Target, an HPt domain-containing protein from unclassified Shewanella: MINITALSDMFDGDTECVKELLGLYLECNADAATTIEAHYSTQDTEALFHVFHTLSGSLSNLCEEDAVPLIREAEGISKKGEMPSRQQIDVIQQHLSKIAEQVSLSV

Starting antibody Fv, with heavy (H:) and light (L:) chains each numbered sequentially: VH: QVQLVETGGGLVQPGGSLRLSCEASEISITDGGITWVRQAPGKGLEWVSLIILKSKIFLSDSLKGRFTVSRDNSKNTMNLEMNSLRAGDTAVYYCARSDEHFLGQLDVWGQGTTVTVSS VL: AIQLTQSPSSLSASVGDRVTITCQATHDIRRYFNWYQQKPGKAPKLLIYDADRLQTGVPSRFSGSGFGTTFTFTISSLQPEDIATYFCHQARYVPWIFGPGTKVEIK

This is the structural model for those sequences.
């Protein structure tokens, strides 16, 4: 889950900045779970690495600290040319669903 | 290749003004964060300013009222207008950028432009 | 205001030595912490981000660790090209703060 209070504190209490950052996240990452599933199904480890790399960065910018470690673990596996487990993908997608709901209610 | 190039440095008297520019190539300066950082001779790095999003500007509190930062998206440039310059403003001024996914991480730096404030 | 201290201020070591630099923060920075290398006459270069992640293209002899207020940067086997000043950087709160730097030289 995104820590909205920490994100606000990061940017000197600028709540409009927070709303714009959350909106940008949603615009850029609305399809992340679907994209991950497609690349998993085709066993495209390079594409999985790229999605996980950018996703972990975007969520870290938003002070998200629950999903980010899990995404980074899957990123490292994908970088080696290996597939993350189905369980790792499922857990990440569950987090992404909750985050998407959180962001949608906050913008 | 992604590049940032600073220009506008020079020698100026105390109380004077300079305008620095940072021009980006191979990237858009609207796709993340763009930052001024300065380094006085023999000293460490000091954050000056950050522009993110469409027009969110954060400027060092000690420089407010003397420095103004802006972005010209049509020229893909960031500008730093420095007024009422003091000897303590003598530094190499770097621009640096962060990708939209890594805002706190300055992954591309220019070569710097030198500002010397002396009487 | 957040302050960073960095130790040692300078060090001299032989090629192949393990080098360790420590940075202390007055506030909890969690993992929003980076390390930069600045060679003489050059701009800084990002080496480590999010406390322990290696930037793309950076040799694996460089590493970082830490969380909260204490952060460590390590060069596992010092090379001649590693002569530089190394800066820590907190990015949890605007304004961002850099450490005072550690100058590394070869004996």
């Amino acid at each position: 889950m995104i820590n909205i209070t920490a994100l606000s504190d990061m940017f000197d209490g600028d709540t409009e900045c927070v709303k714009e950052l959350l909106g940008l996240y949603l615009e850029c990452n609305a399809d992340a779970a679907t994209t991950i599933e497609a690349h998993y199904s085709t066993q495209d480890t390079e594409a999985l690495f790229h999605v996980f790399h950018t996703l972990s960065g975007s969520l870290s910018n938003l002070c998200e600290e629950d999903a980010v470690p899990l995404i980074r673990e899957a990123e490292g596996i994908s970088k080696k040319g290996e597939m993350p487990s189905r369980q790792q993908i499922d857990v990440i997608q569950q987090h992404l669903s909750k985050i998407a709901e959180q962001v949608s209610l906050s913008v | 290749q992604v590049q940032l190039v600073e220009t506008g440095g020079g020698l100026v008297q105390p109380g004077g003004s300079l305008r620095l520019s940072c021009e980006a190539s191979e990237i858009s300066i609207t796709d993340g964060g763009i930052t001024w950082v300065r380094q006085a001779p023999g000293k460490g790095l000091e954050w000056v300013s950050l522009i993110i999003l469409k027009s969110k500007i954060f400027l060092s509190d000690s420089l407010k009222g003397r420095f103004t930062v802006s972005r010209d998206n049509s020229k893909n440039t960031m500008n730093l207008e420095m007024n009422s310059l003091r000897a303590g403003d003598t530094a190499v001024y770097y621009c640096a950028r962060s990708d939209e996914h890594f805002l706190g991480q300055l992954d591309v730096w220019g070569q710097g432009t030198t500002v010397t404030v002396s009487s | 205001a957040i302050q960073l201290t960095q130790s040692p201020s300078s060090l001299s070591a032989s090629v192949g030595d393990r080098v360790t630099i420590t940075c202390q923060a007055t506030h909890d920075i969690r993992r929003y912490f980076n390390w930069y290398q600045q060679k003489p006459g050059k701009a800084p270069k990002l080496l480590i981000y999010d406390a322990d992640r290696l930037q793309t293209g950076v040799p694996s002899r460089f590493s970082g660790s830490g969380f909260g207020t204490t952060f460590t940067f390590t060069i596992s086997s010092l090379q001649p090209e590693d002569i530089a000043t190394y800066f820590c950087h907190q990015a949890r709160y605007v304004p961002w703060i850099f450490g005072p730097g550690t100058k590394v030289e070869i004996k």

All structures and binding outcomes here were computed, not measured.

## Candidate 1

Given H:Leu53 to Arg and H:Glu100 to Ile, predicted binding improved. In CDR-H2, H:Arg53 kept the contact with target Glu20 and exchanged Cys17 and Leu21 for Leu24. In CDR-H3, H:Ile100 retained the backbone hydrogen bond to target Asn61 and added packing against Leu24, plausibly suiting that nonpolar surface better than a carboxylate. This candidate became the parent.

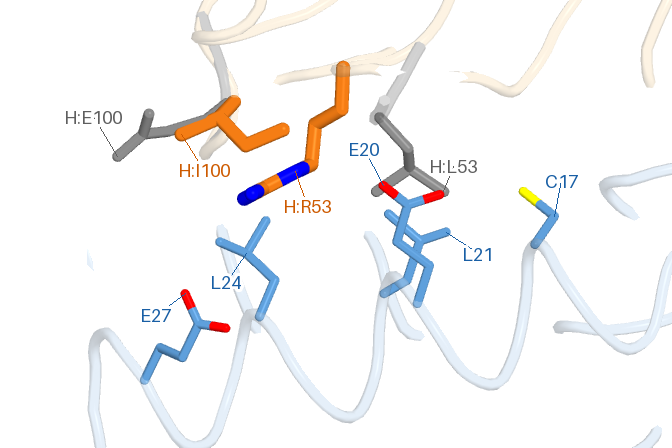
H:Leu53 to Arg and H:Glu100 to Ile near target Glu20, Leu21 and Leu24, with old side chains gray, new ones orange and target residues blue. Each close-up shows one of several predicted models, with close polar atoms joined by dashes; only those that persist from model to model count as bonds in the text.

## Candidate 2

With H:Ile52 to Ala, H:Lys56 to Tyr, L:Asp50 to Asn and L:Tyr93 to His, predicted affinity was far lower than the parent's. The original residues had packed against target Phe11 and Asp9 and formed two salt bridges, H:Lys56 to Asp14 and L:Asp50 to Arg72. The variant could not be placed reliably, so its contacts were unknown. The parent was retained.

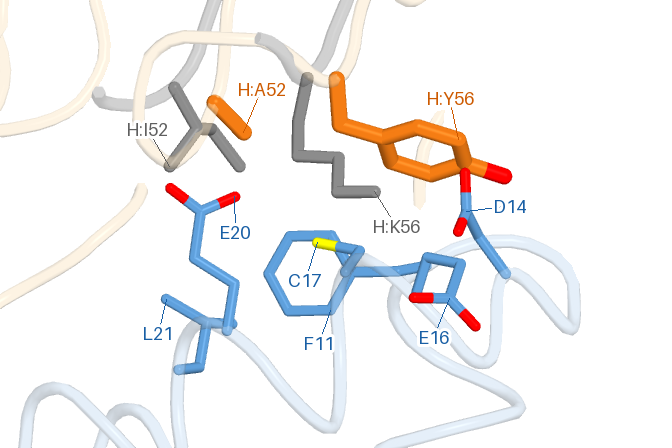
H:Lys56 to Tyr and H:Ile52 to Ala, overlaid on the parent's pose near target Phe11, Asp14 and Cys17.

## Candidate 3

Carrying H:Arg53 to Leu, L:Arg53 to Tyr, L:Val94 to Thr and L:Trp96 to Thr, the binder was predicted to attach about as firmly as the parent, which was kept. H:Leu53 regained target Leu21, while L:Tyr53 lay against Arg72 without the former salt bridge to Glu75. L:Thr94 traded Phe11 packing for another hydrogen bond to the Met10 backbone, and L:Thr96 lost the tryptophan's contacts with Met10 and Phe11.

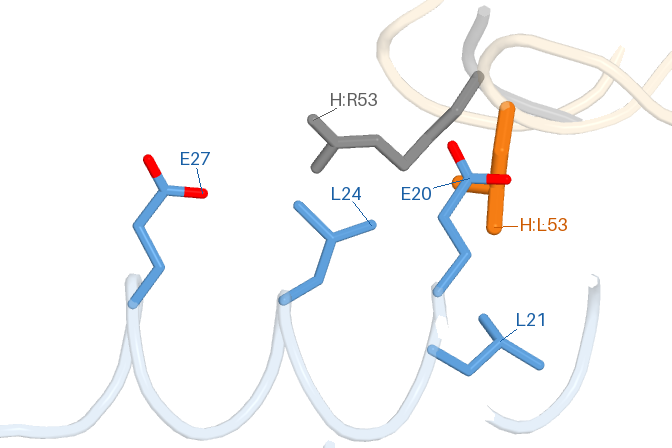
H:Arg53 to Leu beside target Glu20, Leu21 and Leu24.

## Candidate 4

H:His101 to Asn with L:Arg53 to Gln made an essentially unchanged partner in the model, and neither was adopted. H:Asn101 preserved both hydrogen bonds to target Ser58 but lost contact with Cys28, Thr54 and Asn61. L:Gln53 removed both an attraction to Glu75 and a like-charge approach to Arg72, effects that may have cancelled.

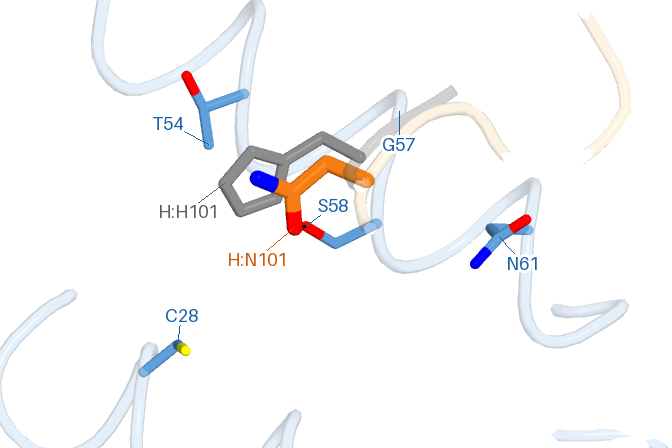
H:His101 to Asn near target Cys28, Thr54, Ser58 and Asn61.

## Candidate 5

Introduced into the parent, H:Arg53 to Met, H:Phe102 to Ser, L:Arg31 to Asn and L:Tyr32 to Val produced a large loss in predicted binding and were discarded. H:Met53 added target Leu21, but H:Ser102 lost the ring's packing on His53 and Gly57. In CDR-L1, L:Asn31 and L:Val32 gave up polar bonds to Glu64 and Glu65 and packing on Met10. Weakening two patches at once probably outweighed the gain.

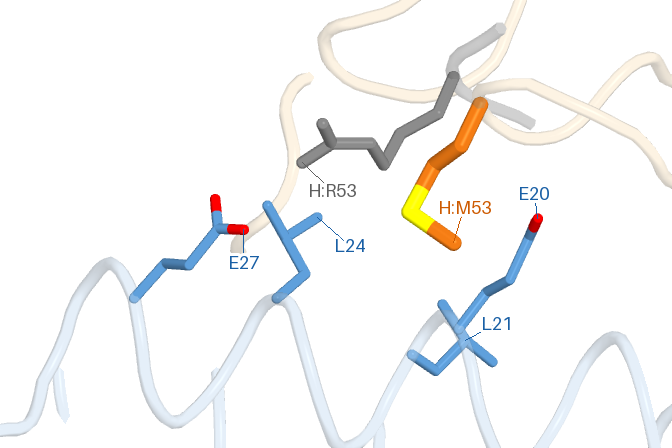
H:Arg53 to Met beside target Glu20, Leu21 and Leu24.

## Candidate 6

Given H:Arg53 to Tyr, H:Ile100 to Trp, H:Phe102 to Tyr and L:Arg53 to Glu, computed binding dropped, and the parent stood. H:Tyr53 kept the same neighbours, H:Trp100 extended to target Tyr25, Cys28 and Ser58, and H:Tyr102 added hydrogen bonds to His53. L:Glu53 paired with Arg72 in place of Glu75. Although H:His101 lost Cys28, these mostly richer contacts did not explain the decline.

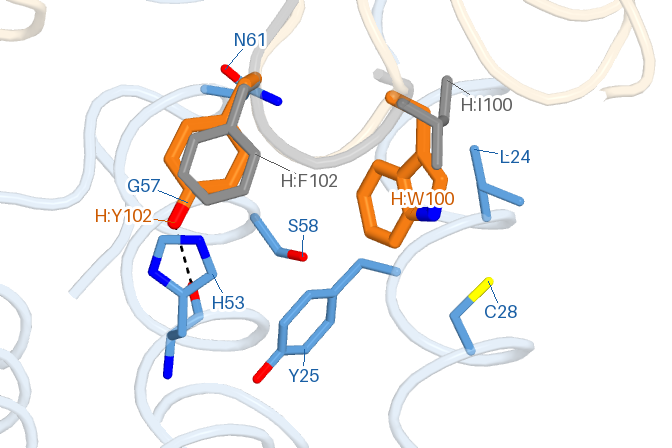
H:Ile100 to Trp and H:Phe102 to Tyr near target Leu24, Tyr25, His53 and Gly57.

## Candidate 7

With H:Phe102 to Ser and L:Arg30 to His, the model expected diminished binding, so the pair was dropped. H:Ser102 only grazed target Asn61, leaving His53 and Gly57. A helical glycine exposes a flat surface that a ring can cover and serine cannot. L:His30 also replaced a salt bridge to Glu65 with a hydrogen bond, so either mutation could have been responsible.

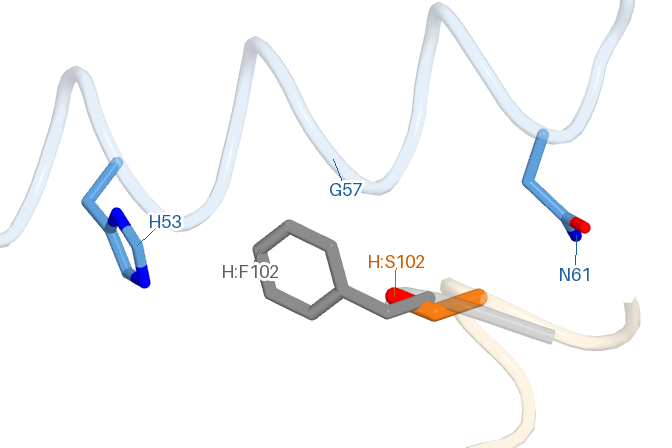
H:Phe102 to Ser near target His53, Gly57 and Asn61.

## Candidate 8

The variant with H:Phe102 to Ile and L:Tyr32 to Phe had a far lower predicted affinity and was set aside. H:Ile102 made no lasting contact, suggesting that hydrophobicity alone was insufficient there. L:Phe32 packed on target Met10 and Cys63 but lacked the hydroxyl that had bonded to Glu65. H:His101 also lost its backbone bond to Ser58, and L:Trp96 left Met10 and Phe11.

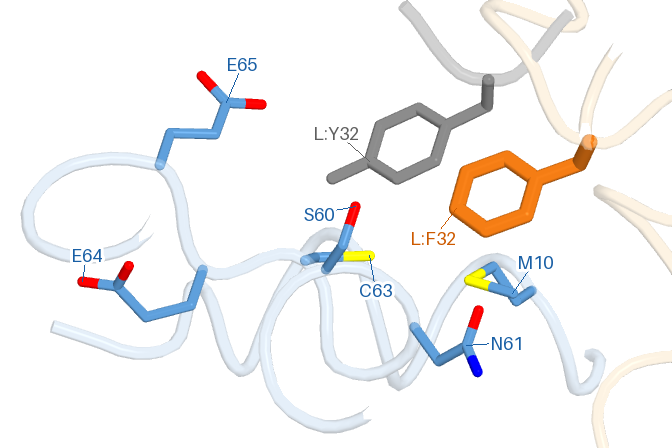
L:Tyr32 to Phe near target Met10, Cys63 and Glu65.

## Candidate 9

Carrying H:His101 to Phe and H:Phe102 to Arg, the binder was expected to attach less firmly, leaving the parent in place. H:Phe101 packed broadly, reaching target Leu24 and Tyr25, but made no hydrogen bonds to Ser58. H:Arg102 lay against Asn61 instead of His53 and Gly57. H:Ile100 and H:Leu103 both lost backbone bonds to Asn61, suggesting that the loop had shifted.

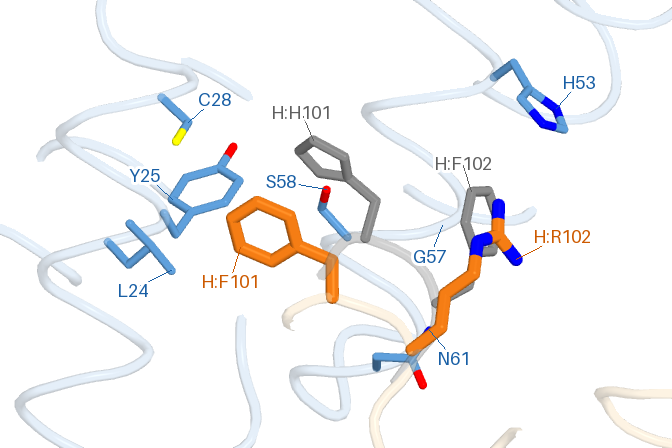
H:His101 to Phe and H:Phe102 to Arg near target Leu24, Gly57, Ser58 and Asn61.

## Candidate 10

H:His101 to Pro with H:Leu103 to Phe made a much looser partner in the model and was not kept. Proline, which lacks both a backbone NH and a polar side chain, retained none of the histidine's bonds to target Ser58 and Asn61. H:Phe103 gained Phe11 but lost Asn61, as did H:Ile100, and H:Phe102 moved toward Leu21 and Leu24. CDR-H3 appeared to have lost its anchoring.

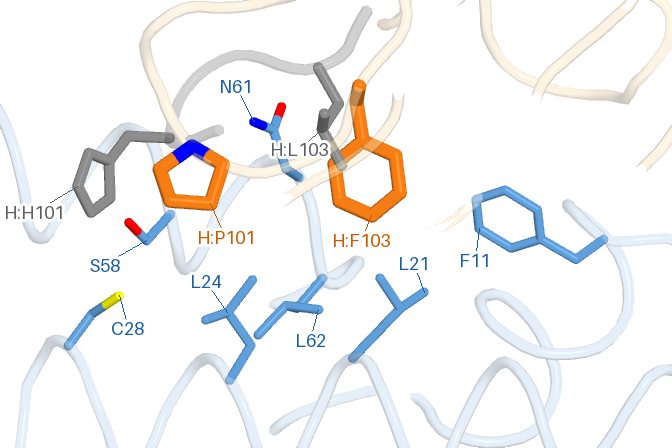
H:His101 to Pro and H:Leu103 to Phe near target Phe11, Leu21, Ser58 and Asn61.

## Candidate 11

Together, H:His101 to Asn and L:Trp96 to Thr produced a large loss in predicted binding, and the parent remained. H:Asn101 kept the hydrogen bonds to target Ser58 and Asn61, though not the Cys28 contact. L:Thr96 lost Met10 and Phe11, and L:Tyr32 also left Met10. Reduced packing may have contributed, but each mutation had appeared in a neutral candidate, and the contacts did not explain so large a fall.

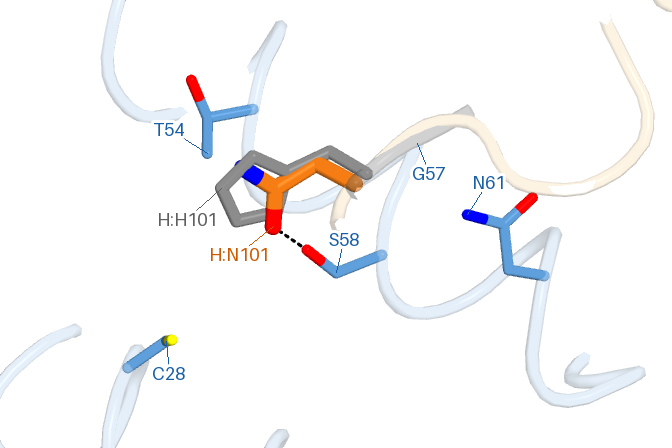
H:His101 to Asn near target Cys28, Thr54, Ser58 and Asn61.

## Candidate 12

Given H:Ile52 to Phe and H:Arg53 to Leu, computed binding rose. Whereas H:Ile52 had reached only target Phe11, the larger ring also covered Cys17 and Leu21. H:Leu53 added Leu21 to its contacts with Glu20 and Leu24. Fuller coverage of this nonpolar patch probably outweighed the lost contacts of H:His101 with Asn61 and L:Tyr32 with Met10. This candidate became the parent.

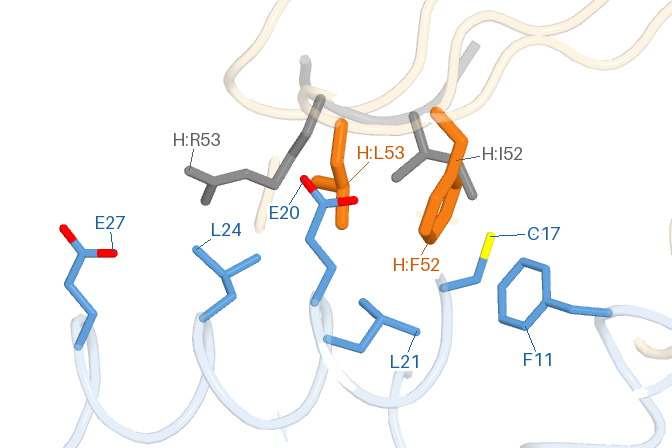
H:Ile52 to Phe and H:Arg53 to Leu against target Phe11, Cys17, Leu21 and Leu24.

## Candidate 13

With H:Gly104 to Phe and H:Leu106 to Met, the model expected roughly unaltered binding, so the parent was kept. H:Phe104 packed on target Met10, Phe11 and Asn61, where glycine had made no stable contact, and H:106 stayed off the target. The gain may have been offset as L:Trp96 left Met10, L:Val94 left Phe11, and L:Tyr32 traded its Glu65 bond for Met10 packing.

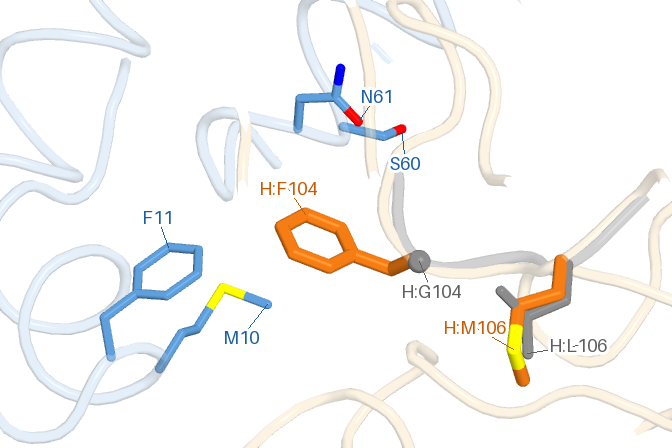
H:Gly104 to Phe and H:Leu106 to Met, with target Met10, Phe11 and Asn61.

## Candidate 14

The variant with H:Gly33 to Ala, H:Gly104 to Phe, L:Phe33 to Leu and L:Trp96 to Thr had a higher predicted affinity and became the parent. H:Phe104 again covered target Met10, Phe11 and Asn61, while L:Thr96 gave up Met10. The smaller threonine may have made room for the new ring, although neither position 33 mutation could be excluded despite making no stable target contact. L:Arg92 gained Ala6, and L:Tyr93 lost Asp9.

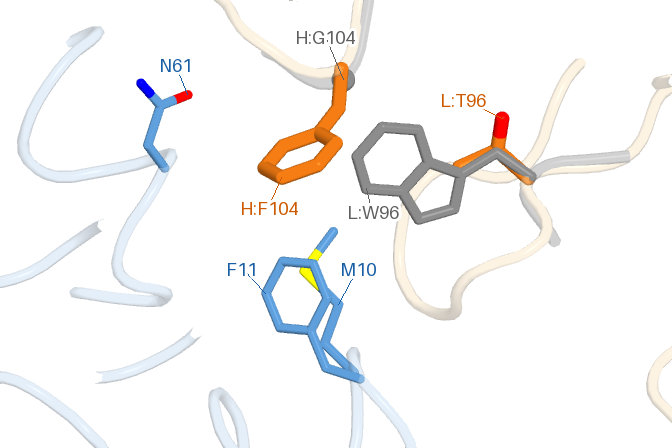
H:Gly104 to Phe and L:Trp96 to Thr near target Met10, Phe11 and Asn61.

## Candidate 15

Carrying H:Ser55 to Arg and H:Ile100 to Leu, the binder was predicted to attach with about equal firmness, and neither mutation was adopted. H:Arg55, like the serine, only brushed target Glu20 and formed no salt bridge. H:Leu100 reproduced the Leu24 packing and the backbone bond to Asn61, suggesting that either aliphatic side chain fitted.

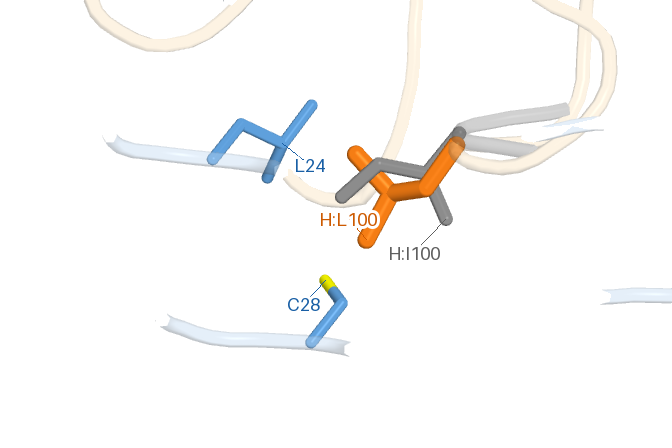
H:Ile100 to Leu beside target Leu24 and Cys28.

## Final design and target preferences

Candidate 14 was the best overall, with a confidently modelled interface and far better predicted binding than the start. It carried H:Ala33, H:Phe52, H:Ile100, H:Phe104, L:Leu33 and L:Thr96, with H:53 restored to leucine.

Final sequence: VH: QVQLVETGGGLVQPGGSLRLSCEASEISITDGAITWVRQAPGKGLEWVSLIFLKSKIFLSDSLKGRFTVSRDNSKNTMNLEMNSLRAGDTAVYYCARSDIHFLFQLDVWGQGTTVTVSS VL: AIQLTQSPSSLSASVGDRVTITCQATHDIRRYLNWYQQKPGKAPKLLIYDADRLQTGVPSRFSGSGFGTTFTFTISSLQPEDIATYFCHQARYVPTIFGPGTKVEIK

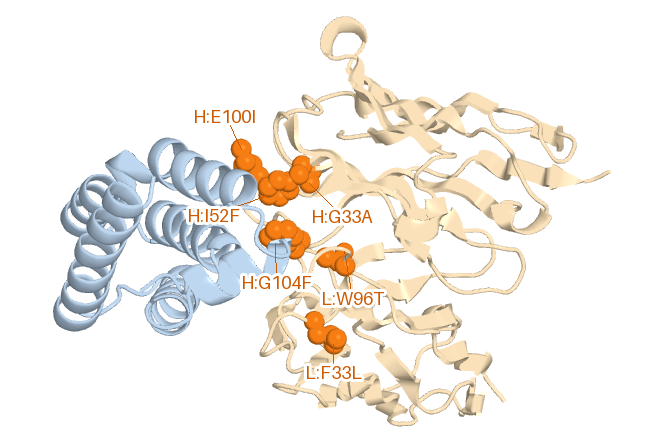
The final complex, with the target pale blue, the binder pale orange and side chains differing from the start as orange spheres.

The predictions favored nonpolar coverage of target Met10, Phe11, Cys17, Leu21 and Leu24, supplied by Phe at H:52 and H:58, Leu at H:53, Ile or Leu at H:100, and Phe at H:104 alongside a small L:96. They also favored a CDR-H3 anchored by hydrogen bonds from H:His101 to Ser58 and from the loop backbone to Asn61, with H:Phe102 over His53 and Gly57. Around this core, the best design paired H:Lys56 with Asp14, L:Asp50 with Arg72, and L:Arg30, L:Arg31 and L:Tyr32 with Glu65, while L:53 tolerated neutral residues.

Because mutations were always combined, these preferences remained inferences. The predictions argued against replacing H:Phe102, placing Pro or Phe at H:101, stripping the polar partners of Asp14, Glu65 and Arg72, and shrinking L:Trp96 without another ring to cover Met10 and Phe11.